# Reading a nanobody's interface with gluconokinase

The surface this nanobody covers on gluconokinase from Cyanophyceae combines the face of a helix with a neighboring strand, a short helical segment and adjoining loops. The structures and binding effects described here are all computed, not measured.

Target sequence: MIIIVLGVAGSGKSTIAKALADANHCQYIDADDFHSDANKAKISEGKPLTDEDRRPWLETLHALIRHWLDTNQTTVLACSALKYRYRLALSDNDPAVKFVYLKGSYALIAKRLRERQAHFAKVDLLKSQFETLEEPTPDEAIQIDIDIETDVDSIVRDINAAI

Starting binder: EVQLLESGGGEVQPGGSLRLSCAASGFTFSNDFMSWYRQAPGKQREWVSTIVDDGGTAYAESVKGRFTISRDNAKNTLYLQMSSLRAEDTAVYYCAKIERYRLTVTKKSKTYWGQGTLVTVKP

Predicted structure:
């Protein structure tokens, strides 16, 4: 089974994904680690990626997801996956791929980023990500509203109950 | 015929370093994803690190900052530089090749494994 934790930058994807992987005794992967050096440079400068920038990255993640499914490696993947097309490229409609959406308001997430002393470029990237975001429906993803629930252990418990 | 041959395993003291190599043949090495896995006695095989064809790398949390994966496409060789070794790093280390997908049609991946090389970190 593959669990993809998605949301905008600062939504807590890595924190929740790591805690979820620990609770399930499985591997945790940060999808951003598989970006090309060119894409990583764009991200660090706060520049948005284009669909063409993402294509090789999505192909890489898809191949890894298929490999982990075929080798029975339960995996929690932190990935923004903001558009429906990206999520489809990752899952290929396989029911063994589950999505968890960390839903948060712009105001909450912008506050979290500022409190972590994030650079202005990261806050500008957040606005771009909200503009790009095509919210998954409840049919597509387990919904976690981080404006309501902020406790990591409670969120992990809710995810585990729903998967 | 895909062939993967690991080498460089051995005994080392805690805090020591080893460099593992994996010689690859029978495929276009530069196009494929390469991984290291390990299996400790009595445990399931676990993922250690992956390097993809454009140089992207990822690591298991237990080895981040201590292990470095690299590849030399001219020599068809995958490497794992291990440093600050600990007792829990004792395992048989496996090289793996993962076929690159095209997103148009592929329902199954194929993974090729080497025979493994033993790394023992002495108490």
């Amino acid at each position: 089974m593959i669990i993809i934790v998605l949301g905008v930058a600062g939504s807590g994807k890595s924190t929740i994904a790591k805690a979820l992987a620990d609770a399930n005794h499985c591997q945790y992967i940060d999808a951003d680690d598989f970006h090309s050096d060119a894409n990583k440079a764009k991200i660090s400068e706060g520049k948005p990626l284009t669909d063409e920038d993402r294509r090789p990255w999505l192909e890489t993640l898809h191949a890894l997801i298929r490999h982990w499914l075929d080798t029975n490696q339960t995996t929690v993947l932190a990935c923004s996956a903001l558009k429906y097309r990206y999520r489809l490229a990752l899952s290929d409609n396989d029911p063994a791929v589950k999505f968890v959406y960390l839903k948060g308001s712009y105001a909450l997430i912008a506050k979290r980023l500022r409190e972590r002393q994030a650079h202005f470029a990261k806050v500008d990237l957040l606005k771009s990500q909200f503009e790009t975001l095509e919210e998954p429906t409840p049919d597509e993803a387990i919904q976690i509203d981080i404006d309501i629930e902020t406790d990591v252990d409670s969120i992990v418990r809710d995810i585990n109950a729903a998967i | 015929e895909v062939q993967l041959l690991e080498s460089g395993g051995g005994e080392v003291q805690p805090g020591g370093s080893l460099r593992l190599s994996c010689a690859a043949s029978g495929f276009t090495f530069s196009n494929d994803f390469m991984s290291w896995y390990r299996q400790a006695p009595g445990k399931q095989r676990e993922w250690v690190s992956t390097i993809v064809d454009d140089g992207g790398t990822a690591y298991a949390e237990s080895v981040k900052g201590r292990f470095t994966i690299s590849r030399d496409n001219a020599k068809n060789t995958l490497y794992l530089q291990m440093s600050s070794l600990r007792a829990e790093d004792t395992a048989v280390y496996y090289c793996a090749k993962i076929e690159r997908y095209r997103l148009t049609v592929t329902k199954k991946s194929k993974t090729y494994w080497g025979q493994g090389t033993l790394v023992t970190v002495k108490p």

Residues are numbered sequentially along each chain, not by an antibody scheme. Each candidate is made from and compared with the baseline, the best design so far.

## I to F at position 98, T to G at position 104

What happens to affinity when these replacements enter the binder's CDR3 loop?

Result: Predicted affinity rises. Binder I98 touches only target H67, whereas the larger F98 ring also reaches A63 and L64, plausibly covering the helix better. Position 104 has no steady contact either way, but glycine may change how the loop bends, so neither replacement earns sole credit. Both enter the baseline.

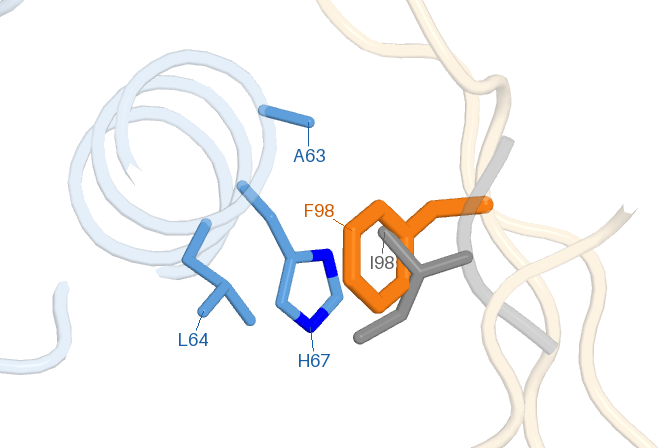
I to F at position 98, with the old side chain gray, the new one orange and target A63, L64 and H67 blue. Throughout, dashed lines are the polar contacts of just the one model drawn; only those that persist from model to model count as bonds in the text.

## F to H at position 33, F to Y at position 98

What would you expect this pair to do to binding strength, if anything?

Result: Probably weaken it greatly, the prediction says. In the baseline, binder F33 in CDR1 rests on target T60 and A63, and binder F98 on A63, L64 and H67. More polar rings may suit this largely nonpolar patch poorly, but the candidate cannot be placed reliably, so its contacts are unknown.

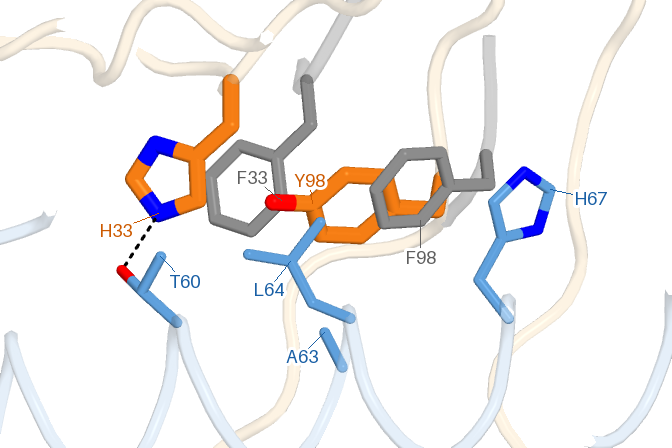
F to Y at position 98 and F to H at position 33, near target T60, A63, L64 and H67.

## F to T at position 33, Y to H at position 101, S to Y at position 109

Do these replacements weaken the interaction?

Result: No, the modelled interaction is essentially unaffected. Binder T33 only grazes target T60, and position 101 exchanges packing on target H62 for a faint touch of E59. Binder Y109 loses a backbone hydrogen bond to target D70 but adds packing on A63, which may offset the losses. The baseline stays.

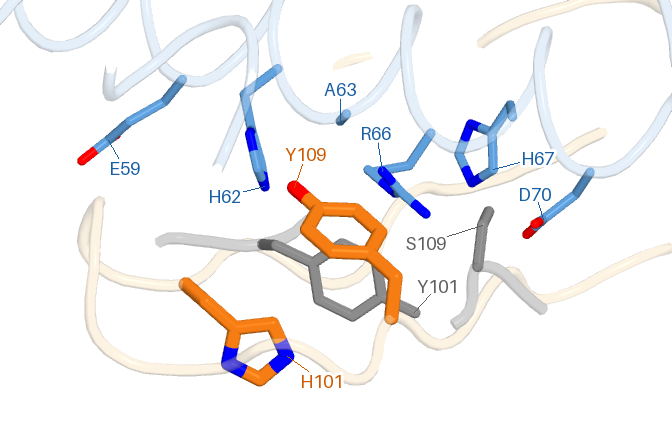
S to Y at position 109 and Y to H at position 101, near target E59, H62, A63, R66 and D70.

## Y to W at position 59, F to I at position 98

Claim: this candidate and the baseline bind about equally. True or false?

Result: True, as predicted here. Binder position 59 makes no lasting contact with either side chain, and I98 keeps target H67 while giving up A63 and L64. The contacts do not explain the tie, which cautions against crediting F98 alone for the earlier gain.

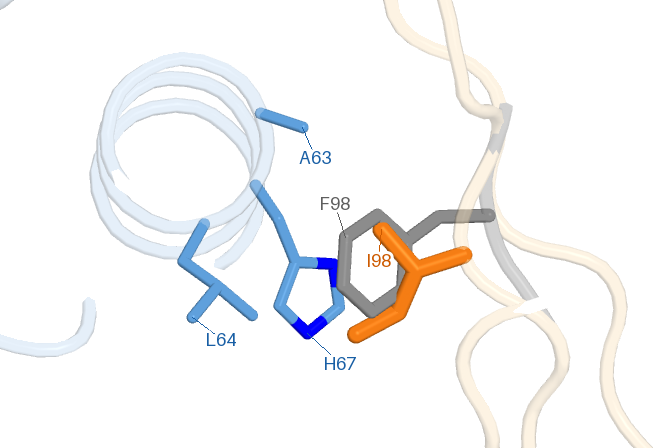
F to I at position 98, beside target A63, L64 and H67.

## V to Y at position 52, S to Y at position 109, T to Q at position 111

Frankly, is this trio bad news for binding?

Result: Yes, predicted binding suffers badly, and no dependable binding arrangement emerges. In the baseline, binder V52 in CDR2 sits against target F34 and T60, where tyrosine may be too bulky. Glutamine could also disrupt binder T111's hydrogen bond to target H67. Y109 appears in an earlier neutral candidate, making it a less likely culprit.

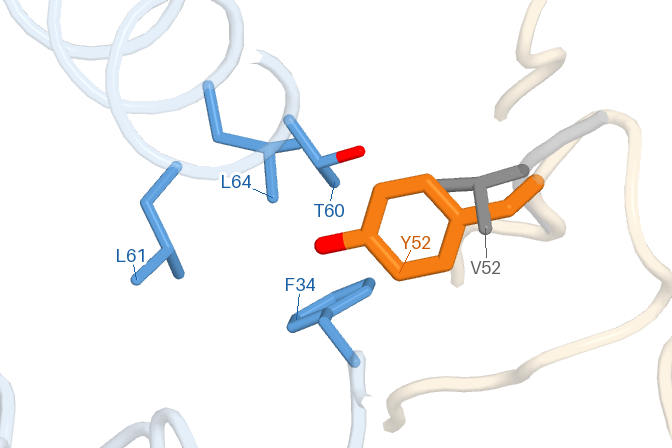
V to Y at position 52, overlaid on the baseline pose near target F34, T60, L61 and L64.

## E to L at position 99, L to R at position 103

Would this candidate be preferred over the baseline for engaging the target?

Result: No; neither is predicted to bind better. Binder position 99 loses a marginal touch of target A63. Binder R103 trades leucine's packing on target E59, H62 and A89 for a salt bridge with D92, apparently an even exchange.

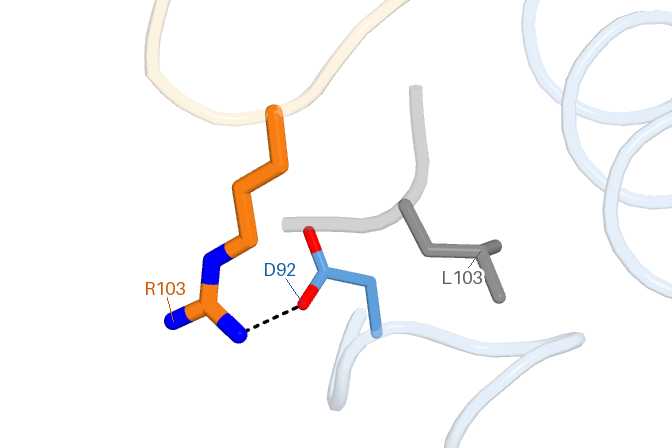
L to R at position 103 beside target D92, with the old binder overlaid on the new pose.

## D to I at position 54, F to K at position 98

What happens to affinity when the binder takes on these replacements?

Result: Computed affinity falls steeply, with no trustworthy pose to inspect. In the baseline, binder D54 touches target S36, and binder F98 covers target A63, L64 and H67. Burying a charged lysine there is a plausible cost, though isoleucine may contribute.

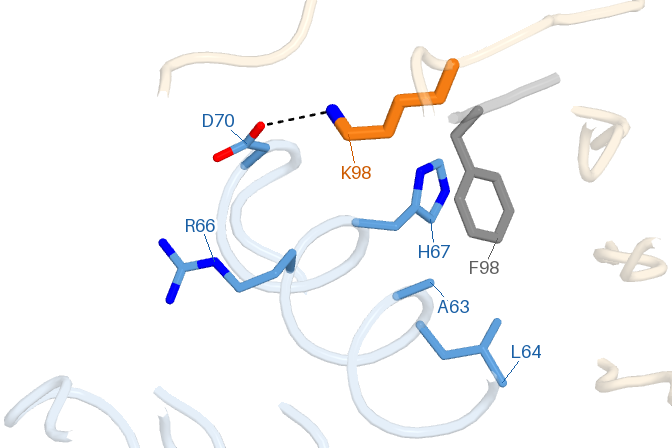
F to K at position 98, near target A63, L64, R66, H67 and D70.

## L to D at position 103, K to S at position 108

What, if anything, would you expect these replacements to do to binding?

Result: Probably nothing, going by the prediction. Binder D103 abandons leucine's contacts with target E59, H62 and A89, and position 108 stops brushing target D70, while binder S109 regains a hydrogen bond to D70. The packing at position 103 thus looks dispensable.

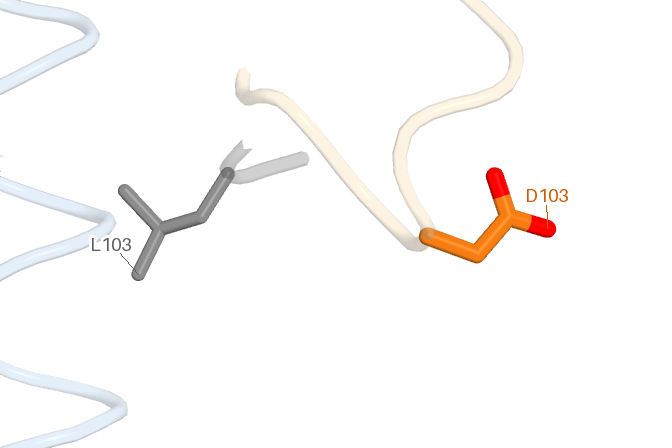
L to D at position 103, with the old binder overlaid on the new pose and no target residue near enough to draw.

## F to I at position 98, S to T at position 109

Does this pair loosen the binder's hold?

Result: No, the predicted hold is essentially unchanged. Binder I98 again reaches only target H67. Binder T109 gives up packing on target R66 but hydrogen-bonds to D70, as suits another small hydroxyl-bearing residue. Neither replacement is kept.

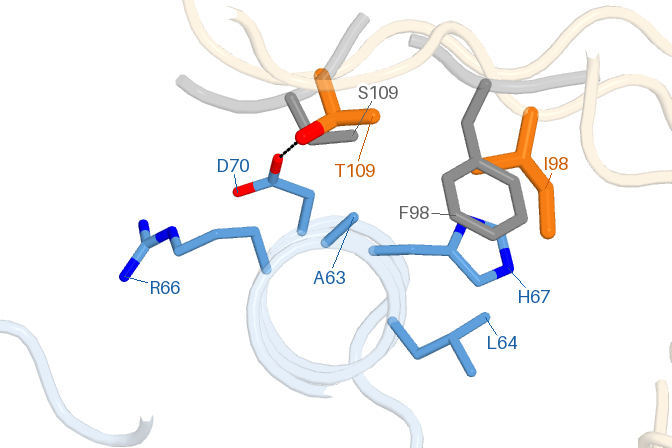
F to I at position 98 and S to T at position 109, near target A63, L64, R66, H67 and D70.

## F to V at position 98, R to H at position 102, S to R at position 109

True or false: this candidate binds about as well as the baseline?

Result: True, computed binding is about equal. Binder V98 retains only target H67, and binder H102 skims target H62. Binder R109 packs against target R66, bringing like charges together. New contacts with target T71 from binder Y37, T111 and W113 may compensate.

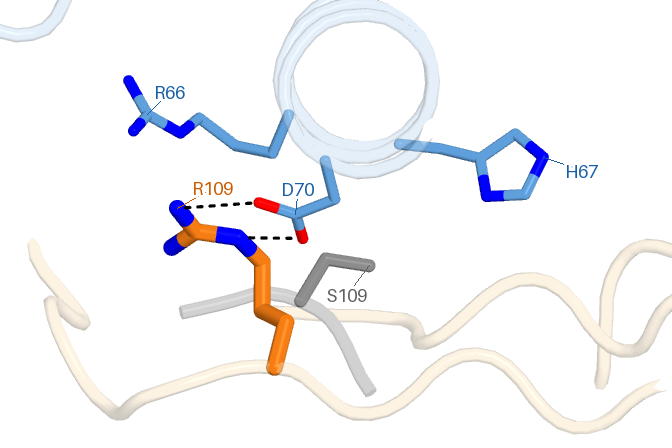
S to R at position 109, near target R66, H67 and D70.

## F to R at position 33, T to D at position 111

Plainly put, do these replacements spell trouble?

Result: Yes, expected binding suffers severely, and the candidate finds no convincing pose. Charges replace both the binder ring lying on target T60 and A63 and the threonine bonded to target H67. Either charge could be costly to shield from water.

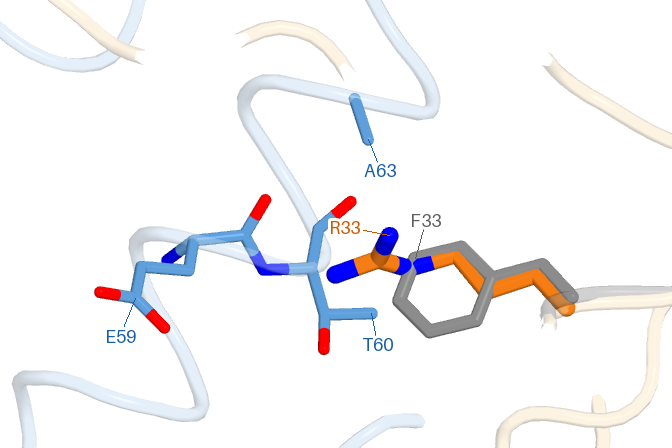
F to R at position 33, overlaid on the baseline pose near target E59, T60 and A63.

## N to R at position 31, R to Y at position 100

Would you choose this candidate over the baseline for engaging the target?

Result: Yes, it is predicted to bind far better. Binder R100's salt bridge with target E59 gives way to a tyrosine that hydrogen-bonds to target H62 and packs against H62, A63 and R66. A ring with a polar tip seems well suited to this mixed surface.

The pose also shifts: binder F33 gains target L64 and H67, while binder F98 leaves A63 and L64. Binder position 31 has no steady contact before or after, so Y100 is the likelier cause, though it is not tested alone. Both replacements join the baseline.

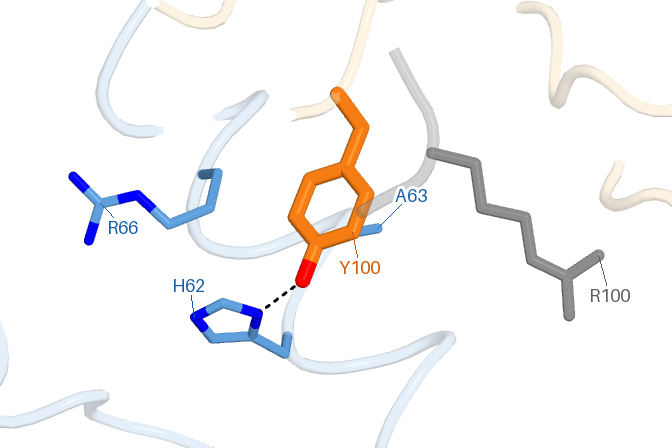
R to Y at position 100 near target H62, A63 and R66, with the old binder overlaid on the new pose.

## F to I at position 33, V to L at position 52

What happens to affinity with this pair introduced?

Result: Predicted affinity falls sharply. Binder F33 spans target A63, L64 and H67, but I33 meets only T60. Binder L52 keeps target F34 and loses T60. The binder shifts, and its framework residue Y37 loses its hydrogen bond and packing with target T71. Either replacement could be responsible.

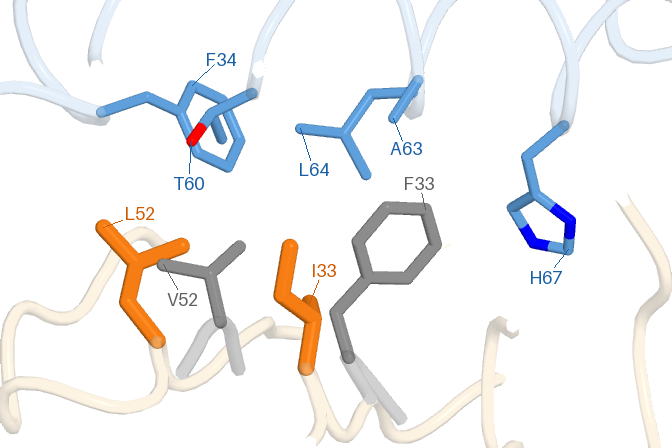
F to I at position 33 and V to L at position 52, near target F34, T60, A63, L64 and H67.

## V to L at position 52, K to R at position 110

How would you expect these replacements to affect binding, if at all?

Result: They are predicted to weaken it greatly. Binder L52 still touches target F34 and T60, and position 110 still grazes target D70, so the local contacts explain little. Elsewhere, binder F33 loses target H67 and binder Y100 loses target A63. The longer leucine may be nudging other residues out of place.

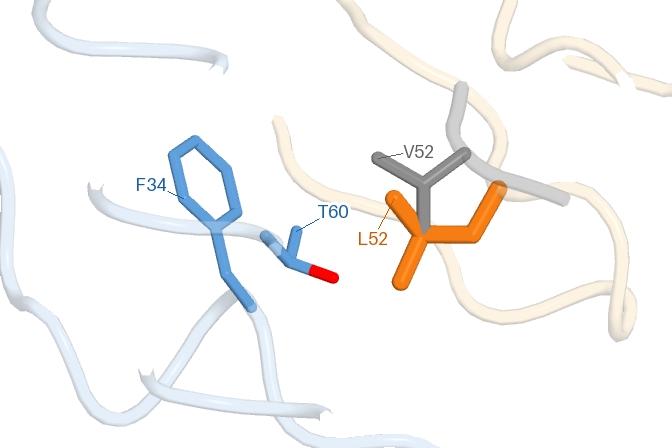
V to L at position 52, beside target F34 and T60.

## F to I at position 33, V to L at position 52, V to Q at position 105

Does this combination weaken the interaction?

Result: Yes, the modelled interaction is far weaker. Binder I33 and L52 each touch only target T60, and position 105 remains without steady contact. The pose moves, and binder Y37 loses target T71 and Q73. L52 is common to three large losses, which points suspicion toward it.

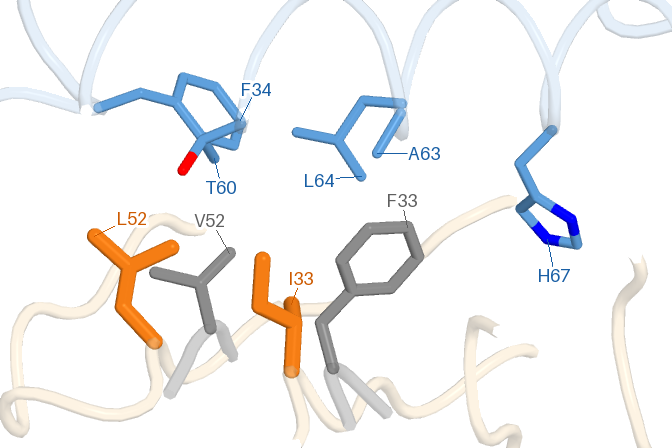
F to I at position 33 and V to L at position 52, with target F34, T60, A63, L64 and H67.

## F to L at position 29, F to I at position 33, D to N at position 54

Claim: this candidate and the baseline bind about equally. True or false?

Result: False; the candidate is predicted to bind better. With V52 retained, binder I33 holds target A63 and L64, though not H67, suggesting that isoleucine alone does not explain the preceding losses. Binder N54 hydrogen-bonds to the backbone of target F34, where D54 has no steady contact; its amide can donate a hydrogen bond, unlike a carboxylate. Binder position 29 makes no steady contact either way. The three effects cannot be separated, and all three replacements are kept.

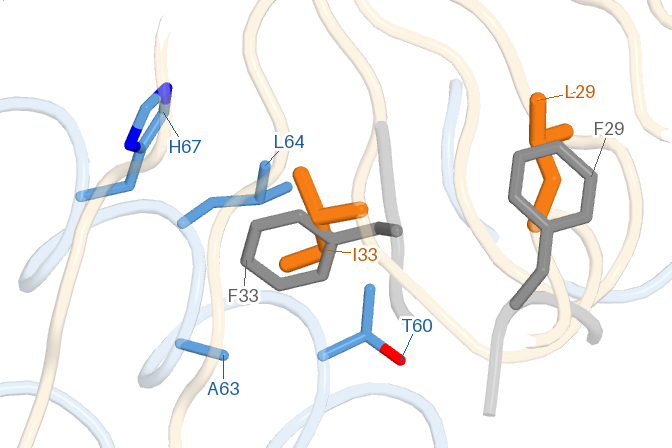
F to I at position 33 and F to L at position 29, with target T60, A63, L64 and H67.

## What this target wants from a binder

That last candidate is the best overall, with far better predicted binding than the start. It carries L29, R31, I33, N54, F98, Y100 and G104.

Final binder: EVQLLESGGGEVQPGGSLRLSCAASGFTLSRDIMSWYRQAPGKQREWVSTIVDNGGTAYAESVKGRFTISRDNAKNTLYLQMSSLRAEDTAVYYCAKFEYYRLGVTKKSKTYWGQGTLVTVKP

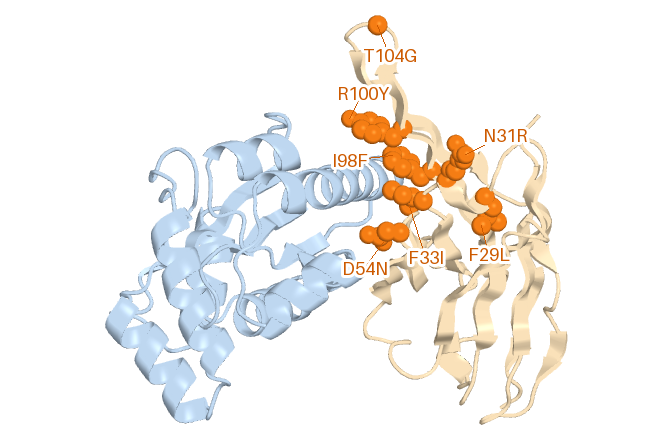
The final complex, with the target pale blue, the binder pale orange and side chains that differ from the start as orange spheres.

The predictions favor nonpolar coverage of the target helix around A63, L64 and H67: F or I at binder position 33, and F at 98, although candidates with I or V there tie with an earlier baseline. They also favor tyrosine at 100 against target H62, A63 and R66, compact valine at 52 against target F34, T60 and L64, and asparagine at 54 beside the F34 backbone.

The binder's framework shares the modelled interface, with Y37 hydrogen-bonding to target H67 and T71, and W47 covering target Q27, I29 and W68. Binder positions 103 and 109 tolerate varied chemistry.

The predictions argue against larger side chains at 52 and charges at 33, 98 or 111, as well as H33 paired with Y98. Each warning is an inference from replacements made in combination.